Redesigning a nanobody against a Streptomyces STAS domain

The starting design is a nanobody that lays its CDR3 loop across a mostly helical face of the target, a STAS domain-containing protein from Streptomyces. None of these binders was made or assayed, so every structure and every effect on binding is a prediction. Residues are numbered sequentially along each chain, not by an antibody scheme.

The target sequence, which may be one domain of the protein: MVPSGGHSYEHVSDQVTVVTVVGDVDVYTAPYLRELLVELVNHGRVYLVLDMTTVDYLDSTGFGVVVSGLKRVRAHDGRMALVVPDERIRKIFRTTGLIKVFHLFDTVEPAVEFLGREASGVHG

The starting nanobody: QVQLVESGGGLVQAGDSLRVSCAGSGFIFSSSVLGWFRQAPGKEREFVASIYSDGRTNYADSVRGRFTISRDNAESMMYLQMNSLKPEDTAVYYCAADPFPVDDEEFDDFYFYWGQGTQVTVSS

Folding the sequences together gives this model.
């Protein structure tokens, strides 16, 4: 059986893109997510919401892709926000200390609003 | 809250030795990649040395053989022993940490956290 990622994205504004992560993120599906995130950044989309609302499982490979995505947007002066309502998944980010570098949300709308503010005129 | 605090800088003569230290808190120190950078007035910040969680080290060519990076995970401390100091070593020295290393060479030099710096001045 050939695995598929099923991940998608939507440009919800001139600056902000929502990436919908579908299914588990593991050794079989993480490469598709990585490729999508790389392509978005290469095309100047560096304010990304990663919507993990339906993610039930995240192994070390999937975790690495999410962290690499954060580093990639940060290297291009962008930001990433995560939508992670599932407490089991959120605990992983808490125990690793990643909650301090990710902006975690329960739903998409606040995450989009946050990144819109970061993108639209708050410059240092 | 994450903190990196450098200490041990000062004024020394060419040929002298000096040890600078970095205290880390608020992140998982033992699994972090740690580094030293420096910035002379009017110049870009440059890499000096790094040390991985497994003890591997890297050095800039300009300091190789003279500087030694080390870490004490039990005390959450990183050190830079600087021997045979030269006037061109004069700079503000910054410690840096990446608590979330990934297996991706693209991000080998990416650091999330930076200290405020400690001044090292080497007179001729």
């Amino acid at each position: 059986m050939v695995p598929s990622g099923g991940h998608s994205y939507e440009h919800v504004s001139d600056q902000v893109t929502v990436v919908t992560v579908v299914g588990d993120v593991d050794v079989y599906t993480a490469p598709y997510l990585r490729e999508l995130l790389v392509e978005l950044v290469n095309h100047g989309r560096v304010y990304l919401v990663l919507d993990m609302t339906t993610v039930d499982y995240l192994d070390s490979t999937g975790f690495g892709v999410v962290v690499s995505g954060l580093k990639r947007v940060r290297a291009h002066d962008g930001r990433m926000a995560l939508v992670v309502p599932d407490e089991r998944i959120r605990k992983i980010f808490r125990t690793t200390g990643l909650i301090k570098v990710f902006h975690l949300f329960d739903t998409v709308e606040p995450a989009v609003e946050f990144l819109g503010r970061e993108a639209s005129g708050v410059h240092g | 809250q994450v903190q990196l605090v450098e200490s041990g800088g000062g004024l020394v003569q060419a040929g002298d030795s000096l040890r600078v230290s970095c205290a880390g808190s608020g992140f998982i120190f033992s699994s972090s990649v740690l580094g030293w950078f420096r910035q002379a007035p009017g110049k870009e910040r440059e890499f000096v040395a790094s040390i991985y969680s497994d003890g591997r080290t890297n050095y800039a060519d300009s300091v190789r053989g003279r500087f030694t990076i080390s870490r004490d995970n039990a005390e959450s401390m990183m050190y830079l022993q600087m021997n045979s100091l030269k006037p061109e070593d004069t700079a503000v020295y910054y410690c840096a940490a990446d608590p979330f290393p990934v297996d991706d060479e693209e991000f080998d030099d990416f650091y999330f956290y930076w200290g405020q710096g400690t001044q090292v001045t080497v007179s001729s």

Let's begin with the charges. The binder's D98, D104 and E106 form salt bridges with the target's K71, R34 and R72, respectively. The binder's F107 and F110 lie along the same basic stretch, where long lysine and arginine side chains also offer hydrocarbon surface. Nearby, the binder's F100, V102, F112 and Y113 cover a greasier patch that includes the target's V67, L70, L98 and V101. From CDR1, I28 touches the target's T96, and the backbone of G26 hydrogen-bonds to the target's K100. Every change we discuss is in the binder.

We start with F107→L and Y113→W, a mutant that scores below the starting design. F107 lies against the target's S68, K71 and R72, and Y113 against its V101. One side chain shrinks and the other grows, but the mutant cannot be placed reliably on the target, so we can't see which matters. We keep the starting design.

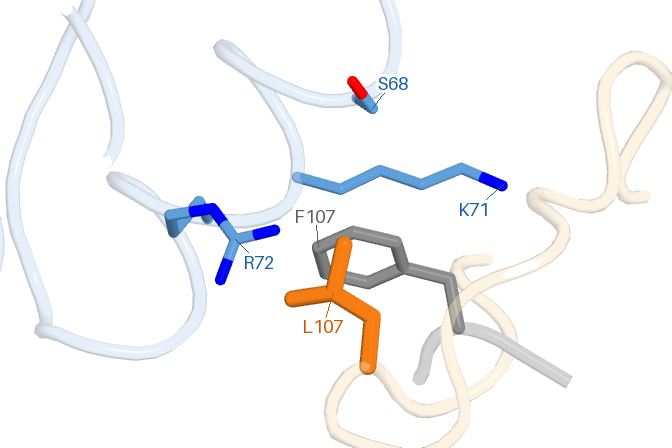
F107→L beside the target's S68, K71 and R72, with the old side chain gray, the new one orange and target residues blue. Each close-up shows one of several predicted models, with close polar atoms joined by dashes; the text goes by what most predictions agree on, which may be fewer bonds.

With F100→W and V102→T, predicted affinity decreases. F100 covers the target's G97, L98 and V101, while V102 touches its V67. The changes supply a larger ring and a hydroxyl, but the modelled complex is too uncertain to show what either does. The starting design stays.

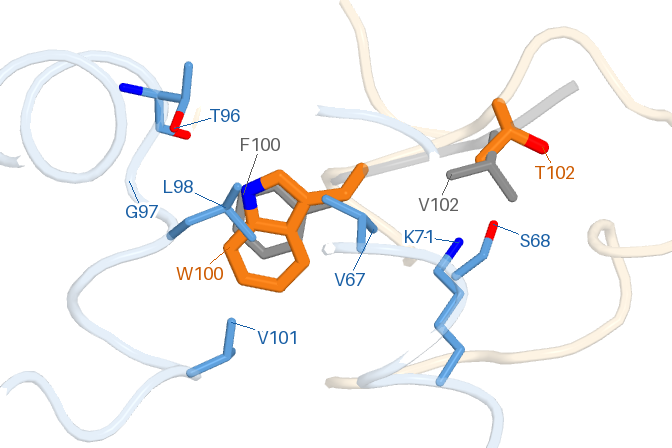
F100→W and V102→T, overlaid on the earlier pose, near the target's V67, S68, K71, T96 and L98.

Next come V102→Q and F107→K, and this mutant is expected to be a much weaker binder. No dependable pose emerges. Glutamine is long and polar where valine met the target's V67, and lysine would bring a positive charge up to the target's K71 and R72. Crowding and repulsion are both plausible.

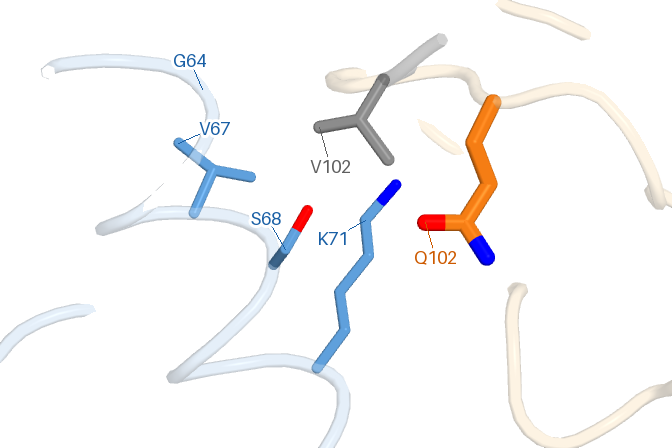
V102→Q, overlaid on the earlier pose, with the target's G64, V67, S68 and K71.

Now pair V102→T with F107→L. The mutant scores above the starting design. Threonine, nearly the shape of valine, keeps the contact with the target's V67 and adds a hydrogen bond to its S68. Leucine reaches the same S68, K71 and R72 as phenylalanine did, so a ring seems unnecessary there. Notice that each change has already appeared, with another partner, in a mutant that lost ground. We carry both forward in the best design so far.

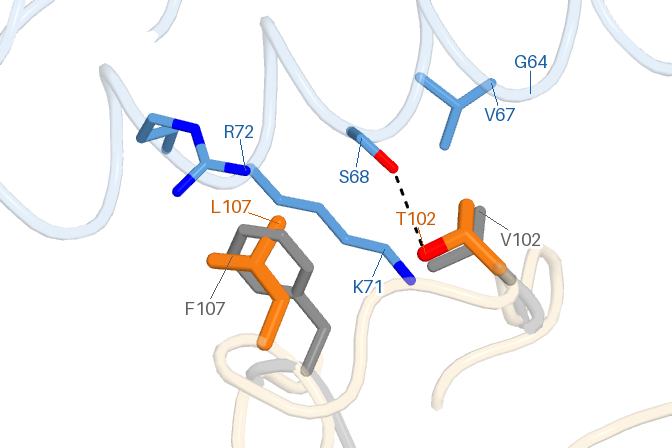
V102→T and F107→L against the target's G64, V67, S68, K71 and R72.

On that background, G26→P with T102→D scores far below the best design so far. The binding mode is unresolved, so we can only reason from chemistry. Proline restricts the CDR1 backbone that hydrogen-bonds to the target's K100, and aspartate puts a charge where threonine nestles against the target's G64 and V67.

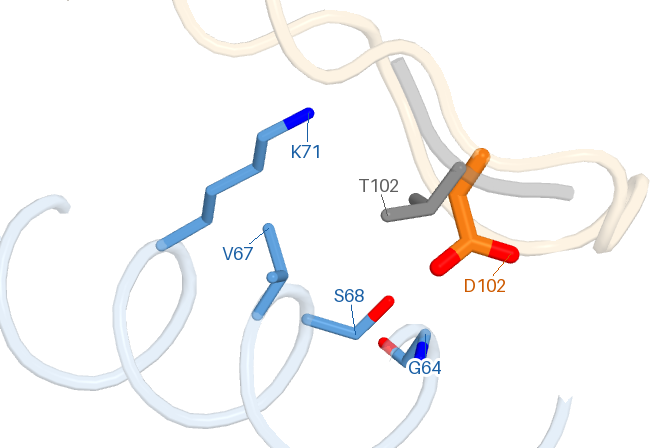
T102→D, overlaid on the earlier pose, with the target's G64, V67, S68 and K71.

For P101→F with F110→Y, predicted affinity decreases sharply. The binder's P101 only grazes the target's K71, while F110 rests on K71 and R74. The mutant has no trustworthy pose. Proline may help shape CDR3, though the hydroxyl added at 110 could also contribute.

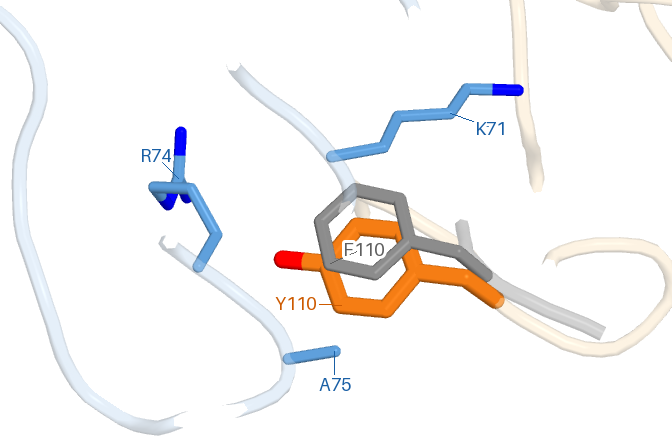
F110→Y beside the target's K71, R74 and A75.

The mutant with F100→Y and P101→S is expected to bind much more weakly than the best design so far. Again we have no credible complex to inspect. Tyrosine would bring a hydroxyl toward the target's nonpolar L98 and V101, and serine would loosen the backbone that proline constrains.

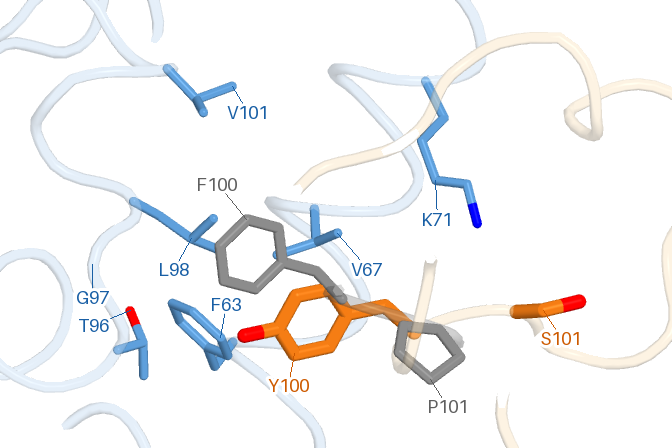
F100→Y and P101→S near the target's F63, V67, K71, T96, G97, L98 and V101.

Take F100→W together with D109→G, and predicted affinity increases. Tryptophan still covers the target's G97, L98 and V101 and keeps the backbone hydrogen bond to K71. It also gains a hydrogen bond to the backbone of the target's T96, something a phenylalanine ring cannot donate. Position 109 makes no lasting contact before or after, but glycine could alter the loop, so the credit stays with the pair. The contacts don't explain why tryptophan fared differently earlier. This becomes the best design so far, with W100, T102, L107 and G109.

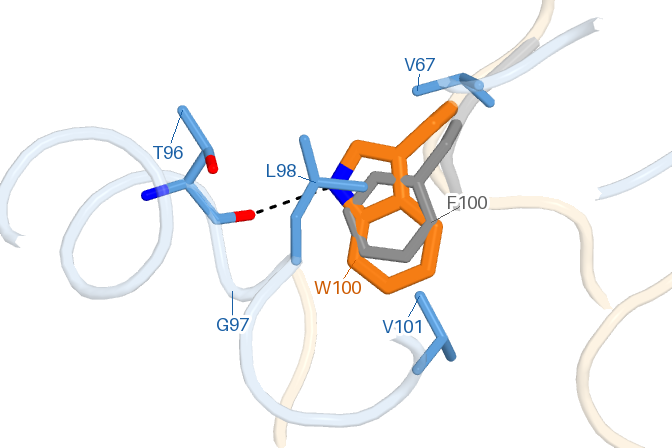
F100→W with the target's V67, T96, G97, L98 and V101.

T102→L with L107→I gives a mutant that scores far below it. L102 touches the target's S68 but cannot hydrogen-bond to it, and leaves G64 and V67. I107 slides from the target's S68 and K71 toward A75, keeping R72. The whole binder shifts: W100 finds the target's F63 and V67 but loses G97 and its bond to T96, and G26 lets go of K100. The new greasy contacts apparently don't repay those losses.

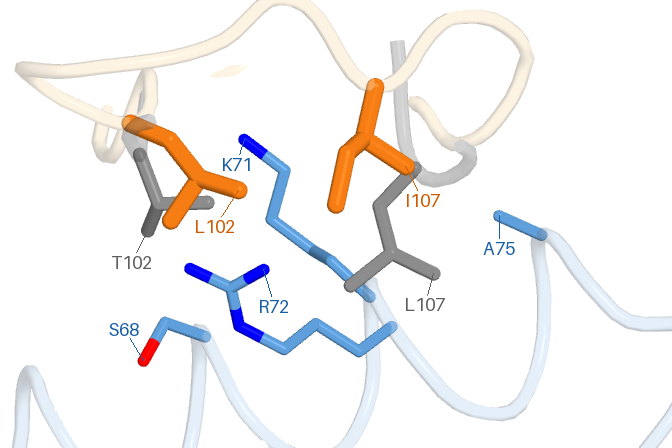
T102→L and L107→I with the target's S68, K71, R72 and A75, the old binder overlaid on the new pose.

Consider G26→A and Y113→N. Predicted affinity decreases by a wide margin, and the nanobody's placement becomes uncertain. Alanine may disfavor the backbone shape that lets G26 reach the target's K100, while asparagine removes the ring that lay on the target's V101 in the starting design.

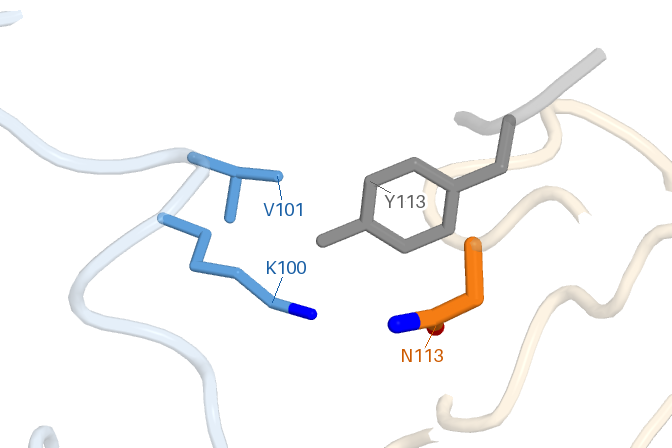
Y113→N beside the target's K100 and V101.

When we combine W100→I and F112→Q, the result is expected to be a far weaker binder. Isoleucine cannot make tryptophan's side-chain bond to the target's T96, and glutamine replaces a ring seated among the target's V67, L70, K71 and V101. There is no reliable structure, but stripping aromatic cover from this patch is a likely cost.

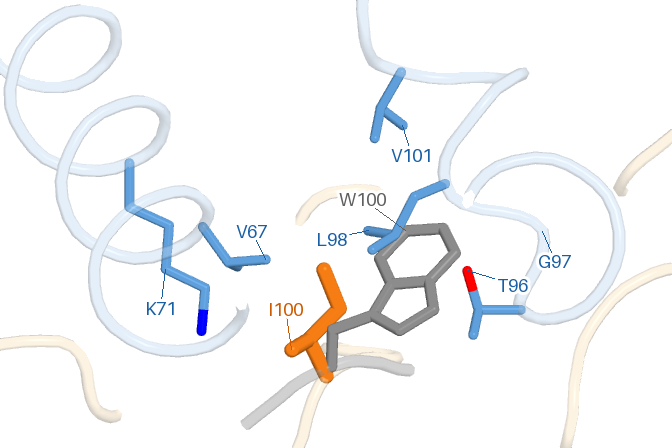
W100→I, overlaid on the earlier pose, with the target's V67, K71, T96, G97, L98 and V101.

P101→I with F110→I scores far below the best design so far. I101 loses proline's light touch on the target's K71, and I110 keeps K71 but trades R74 for A75. The binder's F112 picks up R74, and L107 gains a backbone bond to K71. Yet the hydrogen bonds from G26 to K100 and W100 to T96 disappear, and T102 leaves G64. Effects this widespread suggest the loop sits differently.

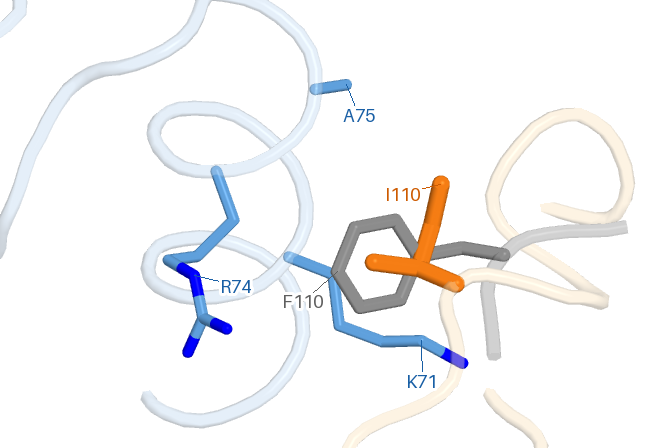
F110→I beside the target's K71, R74 and A75.

Now try W100→A and F110→Y: predicted affinity decreases steeply. Y110 keeps phenylalanine's contacts with the target's K71 and R74. A100 retains the backbone bond to K71 and touches V67 and L98, but gives up G97, V101 and the bond to T96. The binder's P99 now meets L98, while G26 loses K100. The missing tryptophan ring is the more visible explanation, although it isn't tested alone.

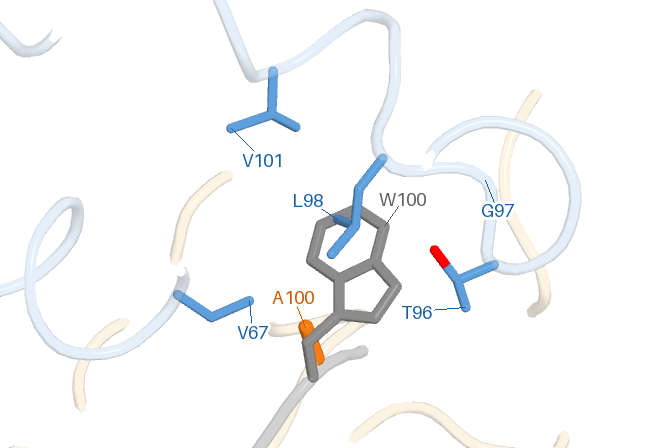
W100→A with the target's V67, T96, G97, L98 and V101.

With D98→A and L107→Y, we expect a much weaker binder. Alanine cannot form the salt bridge to the target's K71, and tyrosine returns a bulky ring to the spot beside S68, K71 and R72. Without a convincing pose, we can't separate the lost charge from the added bulk.

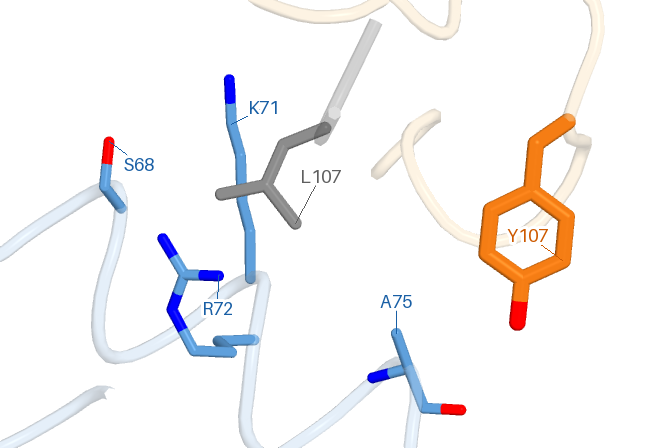
L107→Y, overlaid on the earlier pose, with the target's S68, K71, R72 and A75.

The pair W100→S and D104→Y scores far below the best design so far. Serine is too small to span the target's G97, L98 and V101, and tyrosine lacks the charge with which D104 now bridges both R34 and R72. Either loss could matter, and the complex is too poorly defined to tell.

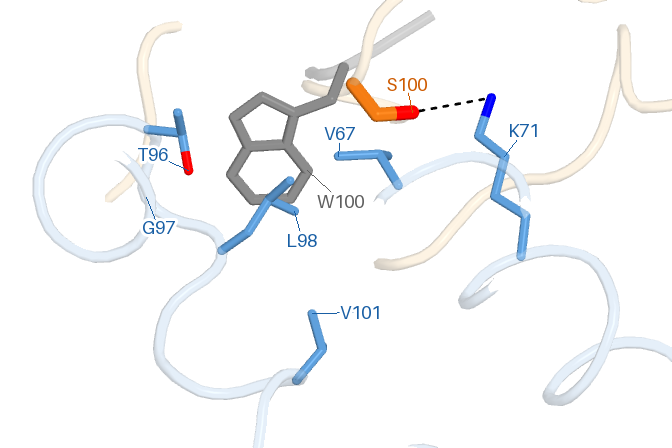
W100→S with the target's V67, K71, T96, G97, L98 and V101.

For D104→E with L107→I, predicted affinity decreases. Glutamate preserves the salt bridges to the target's R34 and R72, but I107 loses S68 while keeping K71 and R72. The binder shifts much as it did in the other I107 mutant. W100 leaves G97 for F63 and V67 and touches T96 without the hydrogen bond, and G26 loses K100. That recurrence suggests isoleucine fits poorly here.

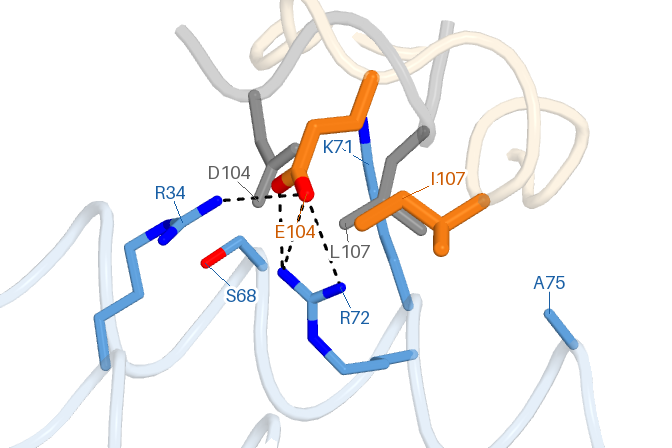
L107→I and D104→E with the target's R34, S68, K71, R72 and A75.

Put in D104→N and L107→N, and the mutant is expected to be a far weaker binder. Asparagine keeps aspartate's size but drops the charge that suits the target's R34 and R72. At 107 it replaces a nonpolar contact with an amide. No clear pose is found, so both explanations remain inferences.

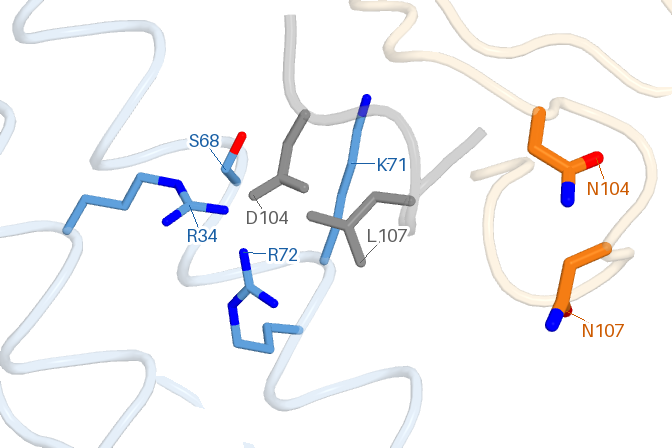
L107→N and D104→N, overlaid on the earlier pose, with the target's R34, S68, K71 and R72.

L107→T with D108→K scores above the best design so far. T107 keeps the contacts with the target's S68, K71 and R72 and adds a hydrogen bond to S68. The binder's D104 now touches S68 too, and F110 reaches A75. Threonine branches like isoleucine, so its smaller size and hydroxyl may be what distinguish it. Position 108 has no persistent target contact as either residue, though an indirect effect is possible. Both changes are kept.

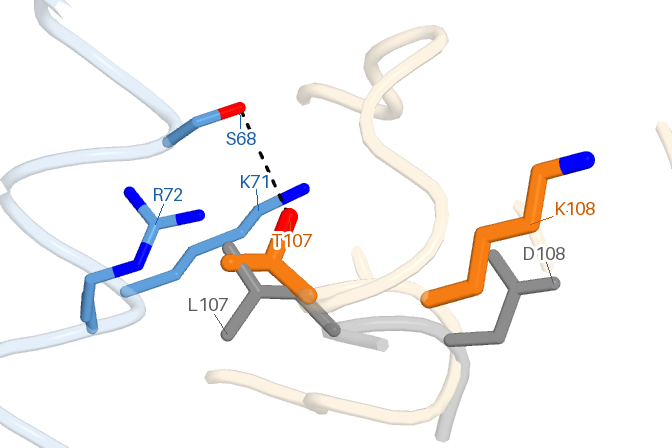
L107→T and D108→K, with the target's S68, K71 and R72.

That mutant is the best overall. It carries F100→W, V102→T, F107→T, D108→K and D109→G, has a confidently modelled interface, and scores far above the starting design.

Its sequence: QVQLVESGGGLVQAGDSLRVSCAGSGFIFSSSVLGWFRQAPGKEREFVASIYSDGRTNYADSVRGRFTISRDNAESMMYLQMNSLKPEDTAVYYCAADPWPTDDEETKGFYFYWGQGTQVTVSS

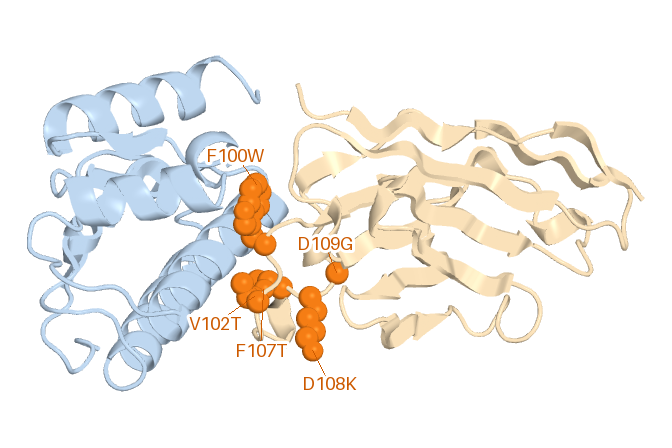
The whole final complex, with the target pale blue, the binder pale orange and the side chains that differ from the start as orange spheres.

So what does this target want, bearing in mind that the changes always come in pairs? The predictions favor aromatic cover for the patch around its L70, L98 and V101, supplied by the binder's W100 and F112, with tryptophan also bonding to the backbone of T96. They favor threonine at binder positions 102 and 107, small enough to fit against the helix and able to hydrogen-bond to the target's S68. Around these, they favor acids at 98, 104 and 106 to meet the target's K71, R34 and R72, and phenylalanine at 110 to lie along K71 and R74.

The predictions also favor leaving the binder's G26 and P101 alone, probably for the sake of backbone shape. What they suggest avoiding is a small side chain at 100, a long or charged one at 102, isoleucine or lysine at 107, and the loss of the acids at 98 and 104.